The target is quinol monooxygenase.

Target sequence: MSDSVVAVVTFRPLPGRGPEVVELLAPIIAGVHEEPGCLLYALNEASDGSFWFVEKWATAADAERHSRSSPALPVLAERLSPLLEGVPVIVQGVAHPLGDPVKGAL

Starting nanobody, numbered sequentially along the chain: QVQLVEYGGGSVQAGGYLRLSCVASGSTSSIRYNGWYRQAPGKERELVASINGDGVLKYADSVKGRFTISRDNAKNTVYLQMNSLKPEDTAVYYCAAITAENLLILYWGQGTQVTVSS

Here is the predicted structure of the unmutated complex.
């Protein structure tokens, strides 16, 4: 049984550009939710105006397919970057479910 | 990190052809996406043709049947063969790439001018 893959992507919009980022991401996120093995792809905003995605993919193969051929990625790379300070940071890993099996797992 | 350099731009009469090359250097084995984009004066940059990590090709409707993207991995080069050129193809053409290290960063070349006169 392949382990699921989780990722966190963090980024900061240019001052005042947060609403534009949300508008750009809405249809893209909806499309990613239809990709095979996408279990979670969720946008979050911190009080300081930075954002993060939390992602979960059912298998490493699903995450790799997304990475290699998702039509969402070129659109994000082209259109998100001009709205951001710096570049997004991506951390990918596997879950370590601990404690309650629902509360301790993504 | 990759660096991209376009070659092959120039002036040509309508109906003619050009072949653009995009030579990549640096971390070329990690490339997951190559694209050709163009920007005409006063217009937004638009995707012309792309090839993804699975080798799936995509073309803008305005160039289908006339342009062909191809990739030579041994030379780290992506080509855009442009046939049956029209004045509306006049633009600066940019190559772009995404690498596996950060899938949300699009690397750009400097661009090459293509001018098609009637």
């Amino acid at each position: 049984m392949s382990d699921s893959v989780v990722a966190v992507v963090t980024f900061r919009p240019l001052p005042g550009r947060g609403p534009e980022v949300v508008e750009l991401l809405a249809p893209i996120i909806a499309g990613v939710h239809e990709e095979p093995g996408c279990l979670l792809y969720a946008l979050n905003e911190a009080s300081d105006g930075s954002f993060w995605f939390v992602e979960k993919w059912a298998t490493a193969a699903d995450a790799e397919r997304h990475s290699r051929s998702s039509p969402a990625l070129p659109v994000l790379a082209e259109r998100l970057s001009p709205l951001l300070e710096g570049v997004p940071v991506i951390v990918q890993g596997v879950a370590h479910p601990l404690g309650d099996p629902v509360k301790g797992a993504l | 990190q990759v660096q991209l350099v376009e070659y092959g731009g120039g002036s040509v009469q309508a109906g003619g052809y050009l072949r653009l090359s995009c030579v990549a250097s640096g971390s070329t084995s990690s490339i997951r996406y190559n694209g050709w984009y163009r920007q005409a004066p006063g217009k937004e940059r638009e995707l012309v043709a792309s090839i993804n990590g699975d080798g799936v090709l995509k073309y803008a409707d305005s160039v289908k049947g006339r342009f062909t993207i191809s990739r030579d991995n041994a030379k780290n080069t992506v080509y855009l063969q442009m046939n049956s050129l029209k004045p509306e193809d006049t633009a600066v053409y940019y190559c772009a790439a995404i690498t596996a290290e950060n899938l949300l960063i699009l690397y750009w070349g400097q661009g090459t001018q293509v001018t098609v006169s009637s």

All structures here are modeled, and the effects on binding are estimates that no experiment has tested.

## Step 1: Ile98Ser

Ile98Ser, in the binder's CDR3, is predicted to be harmless. Isoleucine rests against Pro74 and Ala77 on a target helix, whereas the small, polar serine keeps no lasting contact. Binder Asn102 picks up target Ile90 and binder Trp108 reaches target Glu78, which may offset the loss. The starting design remains the running best.

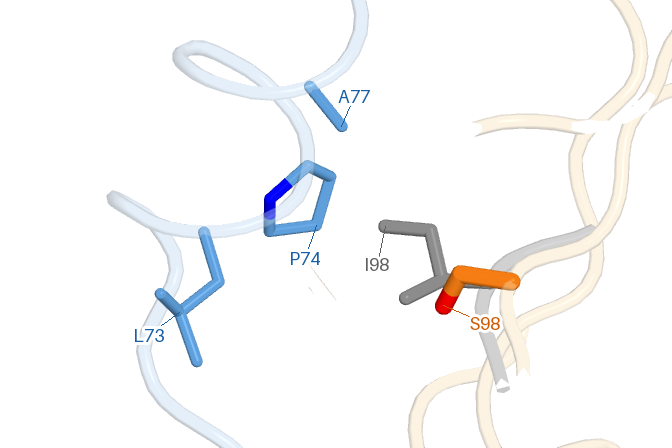
Ile98Ser beside target Leu73, Pro74 and Ala77, with the old side chain gray, the new one orange and target residues blue. Each close-up shows one of several predicted models, with close polar atoms joined by dashes; some don't hold up in repeat predictions, and the text doesn't count them.

## Step 2: Ile98Phe

With Ile98Phe, predicted affinity falls. The ring keeps target Pro74 and Ala77 and adds Leu73, while binder Arg32 settles against target Ser67. These added contacts do not explain the drop, though phenylalanine may be too bulky to sit comfortably here.

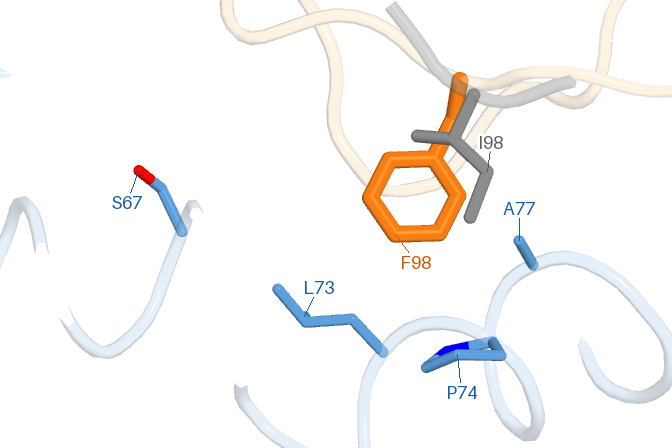
Ile98Phe with target Ser67, Leu73, Pro74 and Ala77.

## Step 3: Tyr33Gly and Gly53Tyr

Tyr33Gly in CDR1 and Gly53Tyr in CDR2 together come out far behind in the prediction. In the running best, the Tyr33 ring lies against target Pro74, and Gly53 forms a backbone-to-backbone hydrogen bond with target Arg68. The variant cannot be placed reliably on the target. Removing the ring or crowding that close backbone approach could each be responsible.

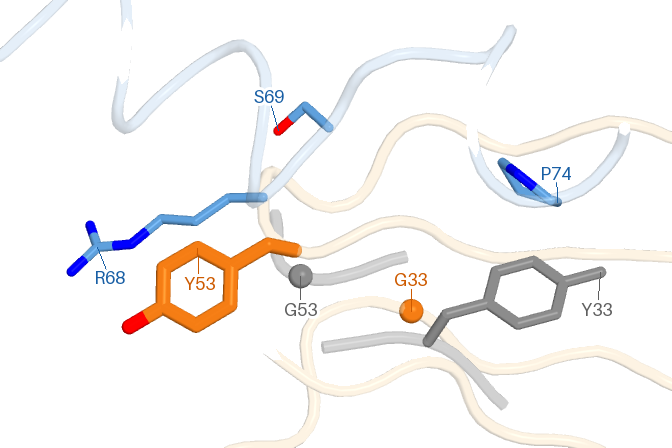
Tyr33Gly and Gly53Tyr with target Arg68, Ser69 and Pro74.

## Step 4: Ile105Phe and Leu106Tyr

The CDR3 pair Ile105Phe and Leu106Tyr underperforms badly in silico. The aromatic side chains keep their predecessors' target partners: Val87 for position 105, Ala77 and Glu78 for position 106. Binder Arg32 gains target Ser67, but binder Tyr37 leaves target Glu78, and binder Asn102 loses its hydrogen bond to the backbone of target Pro88. The extra bulk may shift the loop, though neither change can be singled out.

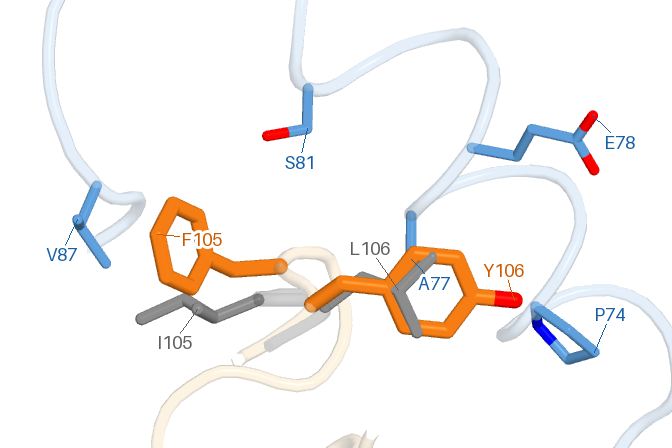
Ile105Phe and Leu106Tyr with target Pro74, Ala77, Glu78, Ser81 and Val87.

## Step 5: Arg32Lys

Arg32Lys in CDR1 makes the binder far less likely to bind, by the model. Arginine only grazes target Glu64, Ser67 and Arg68, yet the lysine variant has no dependable binding arrangement. Such faint contacts do not account for so large an effect from a change that preserves charge.

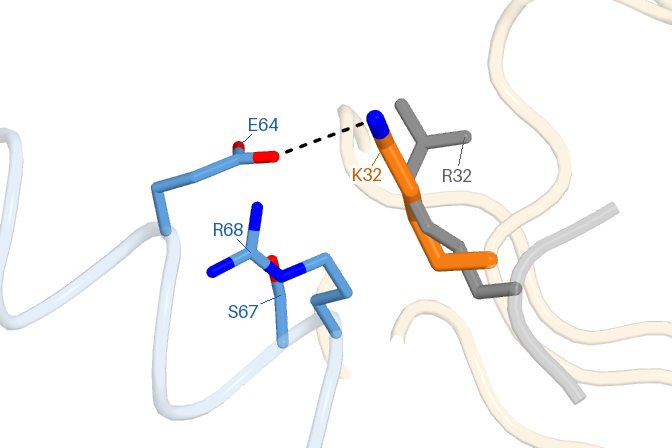
Arg32Lys with target Glu64, Ser67 and Arg68.

## Step 6: Leu103Pro

Leu103Pro in CDR3 is predicted to be harmful. Leucine lies against Ser67 and Leu73, both helical residues of the target; proline keeps Leu73 but trades Ser67 for Ile90 on a strand. The contact between binder Tyr37 and target Glu78 also goes, as does the hydrogen bond from binder Asn102 to target Pro88. Proline's constrained backbone may reshape the loop.

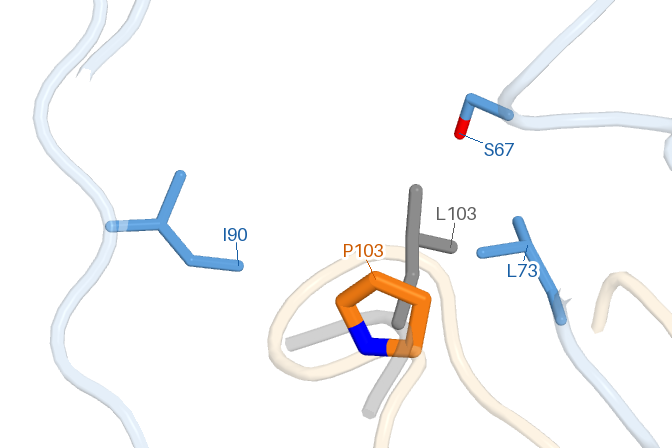
Leu103Pro with target Ser67, Leu73 and Ile90.

## Step 7: Leu103Tyr

Leu103Tyr also comes out behind in the prediction. Like proline, tyrosine touches target Leu73 and Ile90 and gives up Ser67, this time with no losses elsewhere. The shared pattern suggests that this position is better filled by a side chain that spans Ser67 and Leu73.

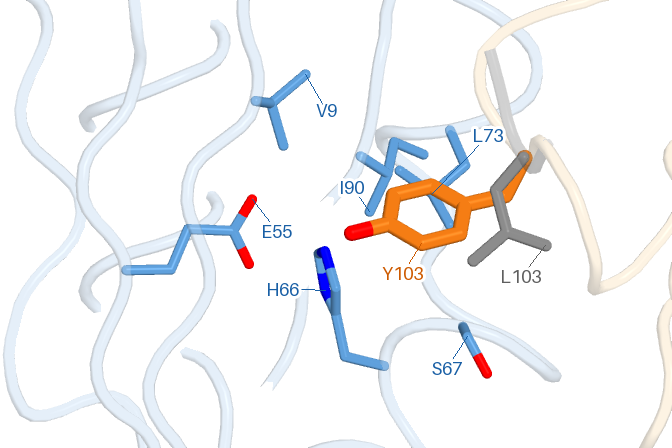
Leu103Tyr with target Val9, Glu55, His66, Ser67, Leu73 and Ile90.

## Step 8: Tyr33Lys and Leu103Ile

When Tyr33Lys is combined with Leu103Ile, predicted affinity falls steeply. The model finds no convincing placement, so the new contacts cannot be read. Lysine replaces the ring on target Pro74 with a flexible, charged chain, while isoleucine changes the branching beside target Ser67 and Leu73. The first is chemically more drastic, but this step cannot separate them.

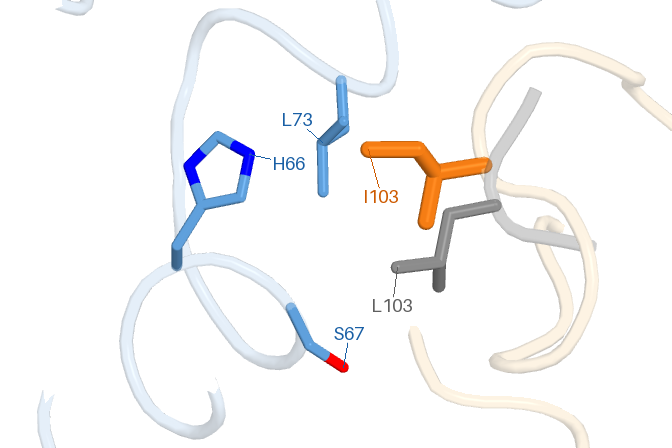
Leu103Ile, laid onto the earlier design's pose, with target His66, Ser67 and Leu73.

## Step 9: Ser29Phe and Arg32Leu

Ser29Phe and Arg32Leu, both in CDR1, together outperform the running best in silico. Position 29 has no persistent target contact before or after. Leu32 sits against target Ser67, which arginine only brushed, and removes a positive charge near target Arg68, a plausible benefit. In the binder's framework, Arg45 gains a salt bridge to target Glu78 as Tyr37 loses touch with it. Both changes are carried forward in the new running best, with their separate shares unresolved here.

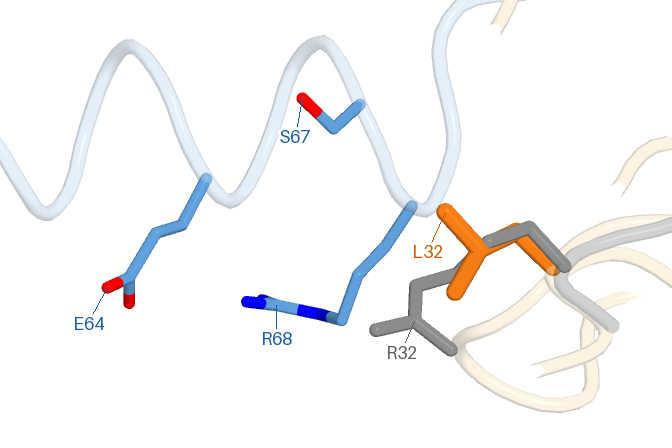
Arg32Leu with target Glu64, Ser67 and Arg68.

## Step 10: Leu103Ile

Predicted affinity rises with Leu103Ile alone. Isoleucine keeps target Ser67 and Leu73; binder Asn52 gains a hydrogen bond to the backbone of target Ser69, and binder Ile98 lets go of target Ala77. Branching nearer the backbone may seat the binder better while preserving the same nonpolar contact. This becomes the running best, and it points to Tyr33Lys as the likely problem in step 8.

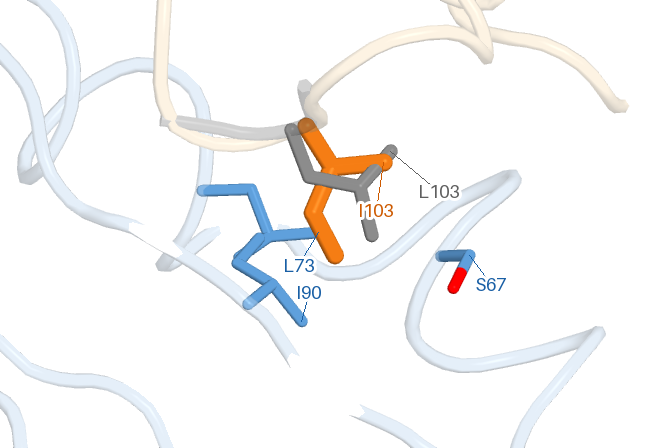
Leu103Ile with target Ser67, Leu73 and Ile90.

## Step 11: Tyr33Lys and Ile98Phe

Tyr33Lys with Ile98Phe is predicted to be very harmful. Both original residues touch target Pro74, and with both replaced the modeled complex is too uncertain to interpret. Every variant lacking Tyr33 has behaved this way, which suggests its ring matters. It is never changed alone, however, and Ile98Phe was already unfavorable in step 2.

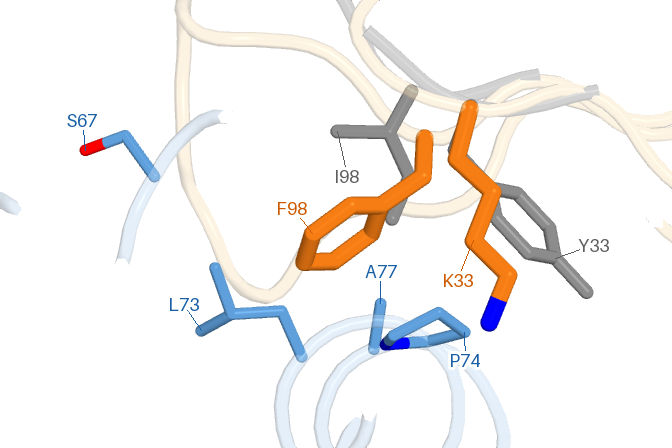
Tyr33Lys and Ile98Phe, laid onto the earlier design's pose, with target Ser67, Leu73, Pro74 and Ala77.

## Step 12: Gly53Asn and Asp54Glu

A binder carrying Gly53Asn and Asp54Glu in CDR2 is less likely to bind, by the model. Asn53 touches target Arg68 without glycine's backbone hydrogen bond. Glu54 still touches target Ser69 but lacks aspartate's hydrogen bond to it and salt bridge to Arg68, so charge alone appears insufficient. Binder Arg45 also loses its salt bridge and Asn52 its snug fit against Ser69. New contacts from binder Leu32 and Ile98 evidently do not compensate.

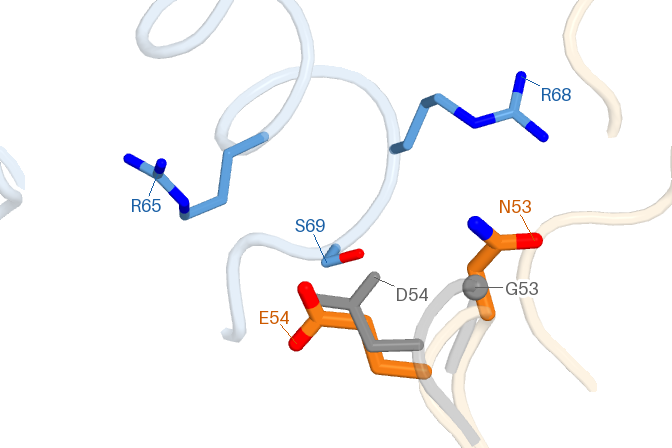
Gly53Asn and Asp54Glu with target Arg65, Arg68 and Ser69.

## Step 13: Gly53Ser

On its own, Gly53Ser underperforms in silico. Serine touches target Arg68 and hydrogen-bonds to its backbone, replacing glycine's backbone-to-backbone bond. Its neighbors pay for this: binder Asn52 loses its contacts with target Ser69, and binder Asp54 no longer lies snugly against Arg68. Even a small side chain seems to disturb this part of CDR2.

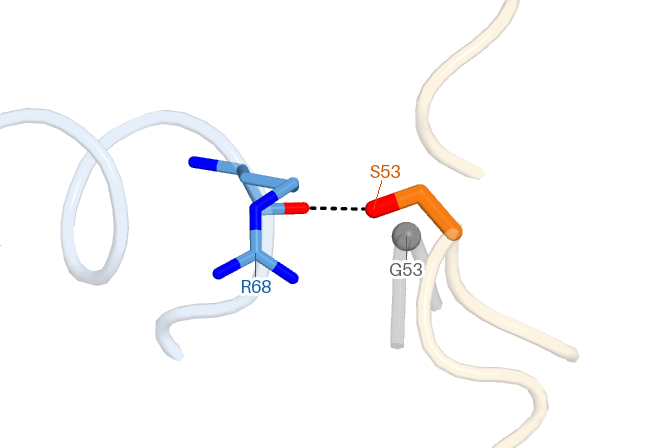
Gly53Ser with target Arg68.

## Step 14: Ile105Val

Ile105Val leaves predicted affinity about level. Valine meets Val87, in a target loop, as isoleucine does, so the extra carbon appears dispensable. The running best keeps Ile105.

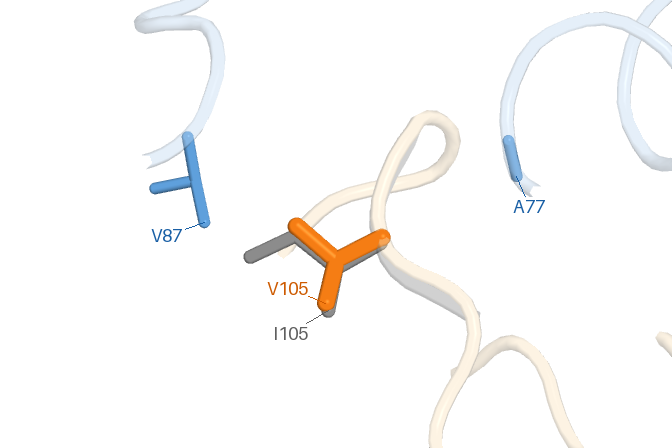
Ile105Val with target Ala77 and Val87.

## Step 15: Ile105Thr

Ile105Thr comes out far behind in the prediction. Threonine only skims target Ala77 and Val87, although binder Ile98 regains Ala77. Threonine is nearly valine's shape, with a hydroxyl in place of a methyl, so the contrast with step 14 suggests that this spot needs a nonpolar surface.

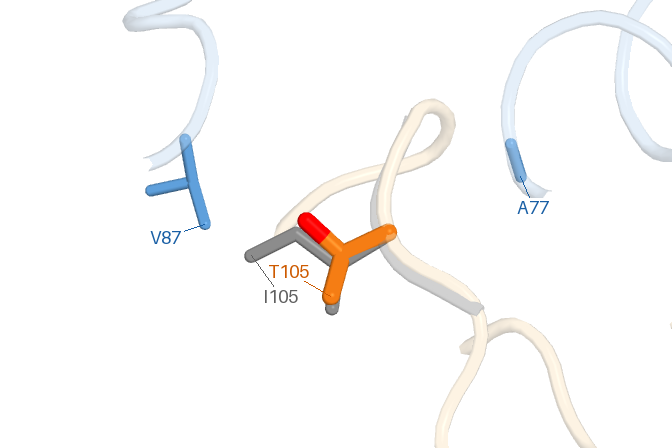
Ile105Thr with target Ala77 and Val87.

## Step 16: Asp54Gln and Ile103Leu

Predicted affinity falls sharply with Asp54Gln and Ile103Leu. Neutral glutamine still touches target Ser69 but loses the hydrogen bond to it and the salt bridge to target Arg68. Leu103 keeps target Ser67 and Leu73, and binder Leu32, Gly53 and Ile98 gain contacts. Restoring leucine undoes the gain of step 10, and losing aspartate's polar interactions probably adds to the cost.

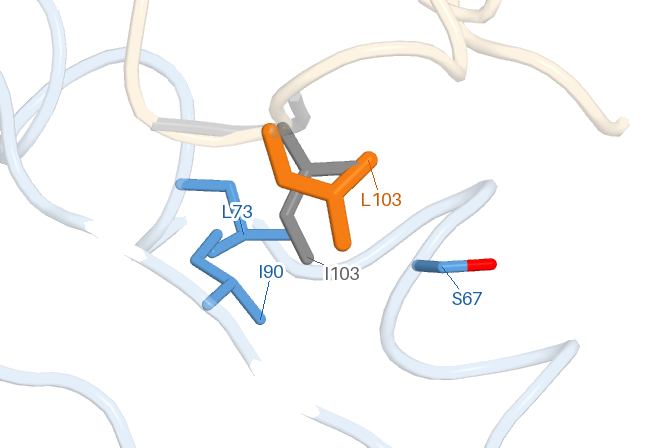
Ile103Leu with target Ser67, Leu73 and Ile90.

## Step 17: Leu32Arg

The reversion Leu32Arg is predicted to be harmful. Arginine gives up leucine's contact with target Ser67 and forms a salt bridge with target Glu64, but it also presses against the like-charged target Arg68. Repulsion may outweigh the bridge. Since binder Phe29 stays in place, this step shows that the model prefers leucine at position 32 in its own right.

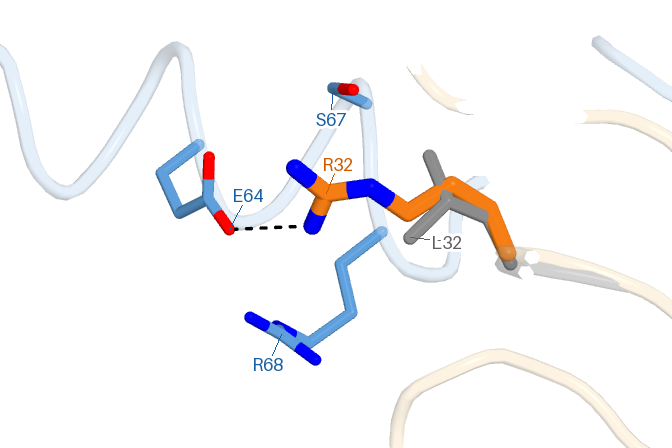
Leu32Arg with target Glu64, Ser67 and Arg68.

## Step 18: Leu32Thr and Gly53Glu

Leu32Thr plus Gly53Glu underperforms by a wide margin in silico. Thr32 touches target Arg68 instead of Ser67, and Glu53 trades glycine's backbone hydrogen bond for a salt bridge to Arg68. Binder Ser30, Ile98 and Ile103 gain contacts, but Arg45 loses its bridge to target Glu78, and Asn52 and Asp54 loosen against target Ser69 and Arg68, respectively. That loosening echoes Gly53Ser, though either change could contribute.

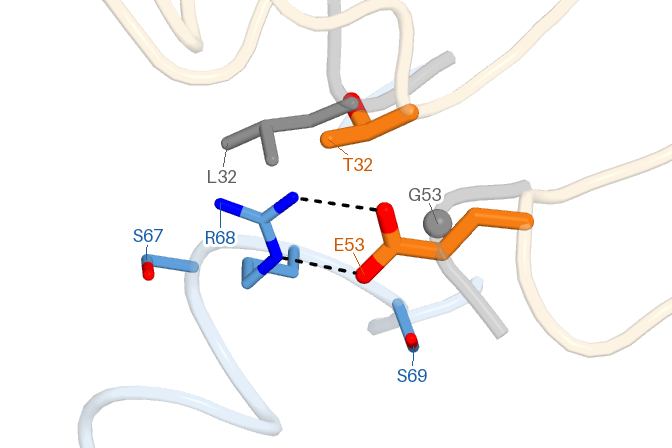
Leu32Thr and Gly53Glu with target Ser67, Arg68 and Ser69.

## The resulting design

The overall best is the design from step 10, carrying Ser29Phe, Arg32Leu and Leu103Ile. It comes out far ahead of the start in the prediction, and its interface is modeled with confidence.

Final sequence: QVQLVEYGGGSVQAGGYLRLSCVASGSTFSILYNGWYRQAPGKERELVASINGDGVLKYADSVKGRFTISRDNAKNTVYLQMNSLKPEDTAVYYCAAITAENILILYWGQGTQVTVSS

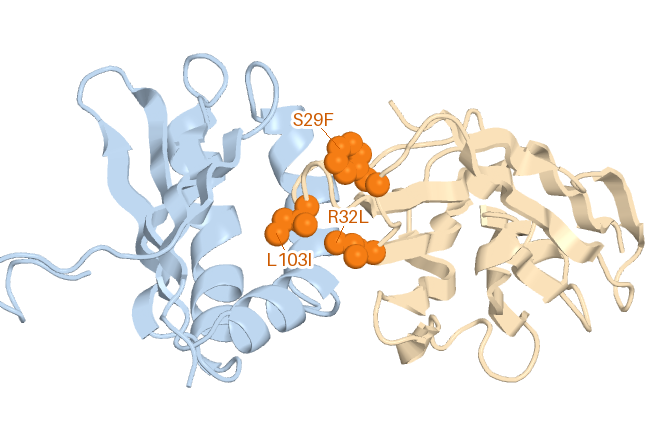
The whole final complex, with the target pale blue, the binder pale orange and the side chains that differ from the start as orange spheres.

## What this target wants

The predictions favor aliphatic side chains against the target's helical residues and the nearby loop and strand. On the binder, that means leucine at 32 against target Ser67, isoleucine at 103 across Ser67 and Leu73, and isoleucine or valine at 105 against Val87. Binder Leu104, never varied, covers target Leu76, Pro88 and Ile90, while Leu106 covers Ala77 and Glu78. Tyr33 on target Pro74 looks worth keeping, though the evidence comes from paired changes. Position 98 tolerates serine, and the value of Phe29 is unknown.

Around target Arg68 and Ser69, the model favors precise polar geometry: binder Gly53 for the backbone hydrogen bond, Asp54 for a salt bridge and hydrogen bond, and Asn52 bonded to the Ser69 backbone. Binder Asn102 bonds to the backbone of target Pro88, and framework residues Tyr37 and Arg45 both meet target Glu78 in the final model.

The predictions argue against positive charge at binder position 32, any of the tested side chains at 53, proline at 103, threonine at 105, and aromatic bulk at 98, at 103, or at 105 and 106 together. A new salt bridge or extra contact is no guarantee of a predicted gain, especially when it displaces existing interactions.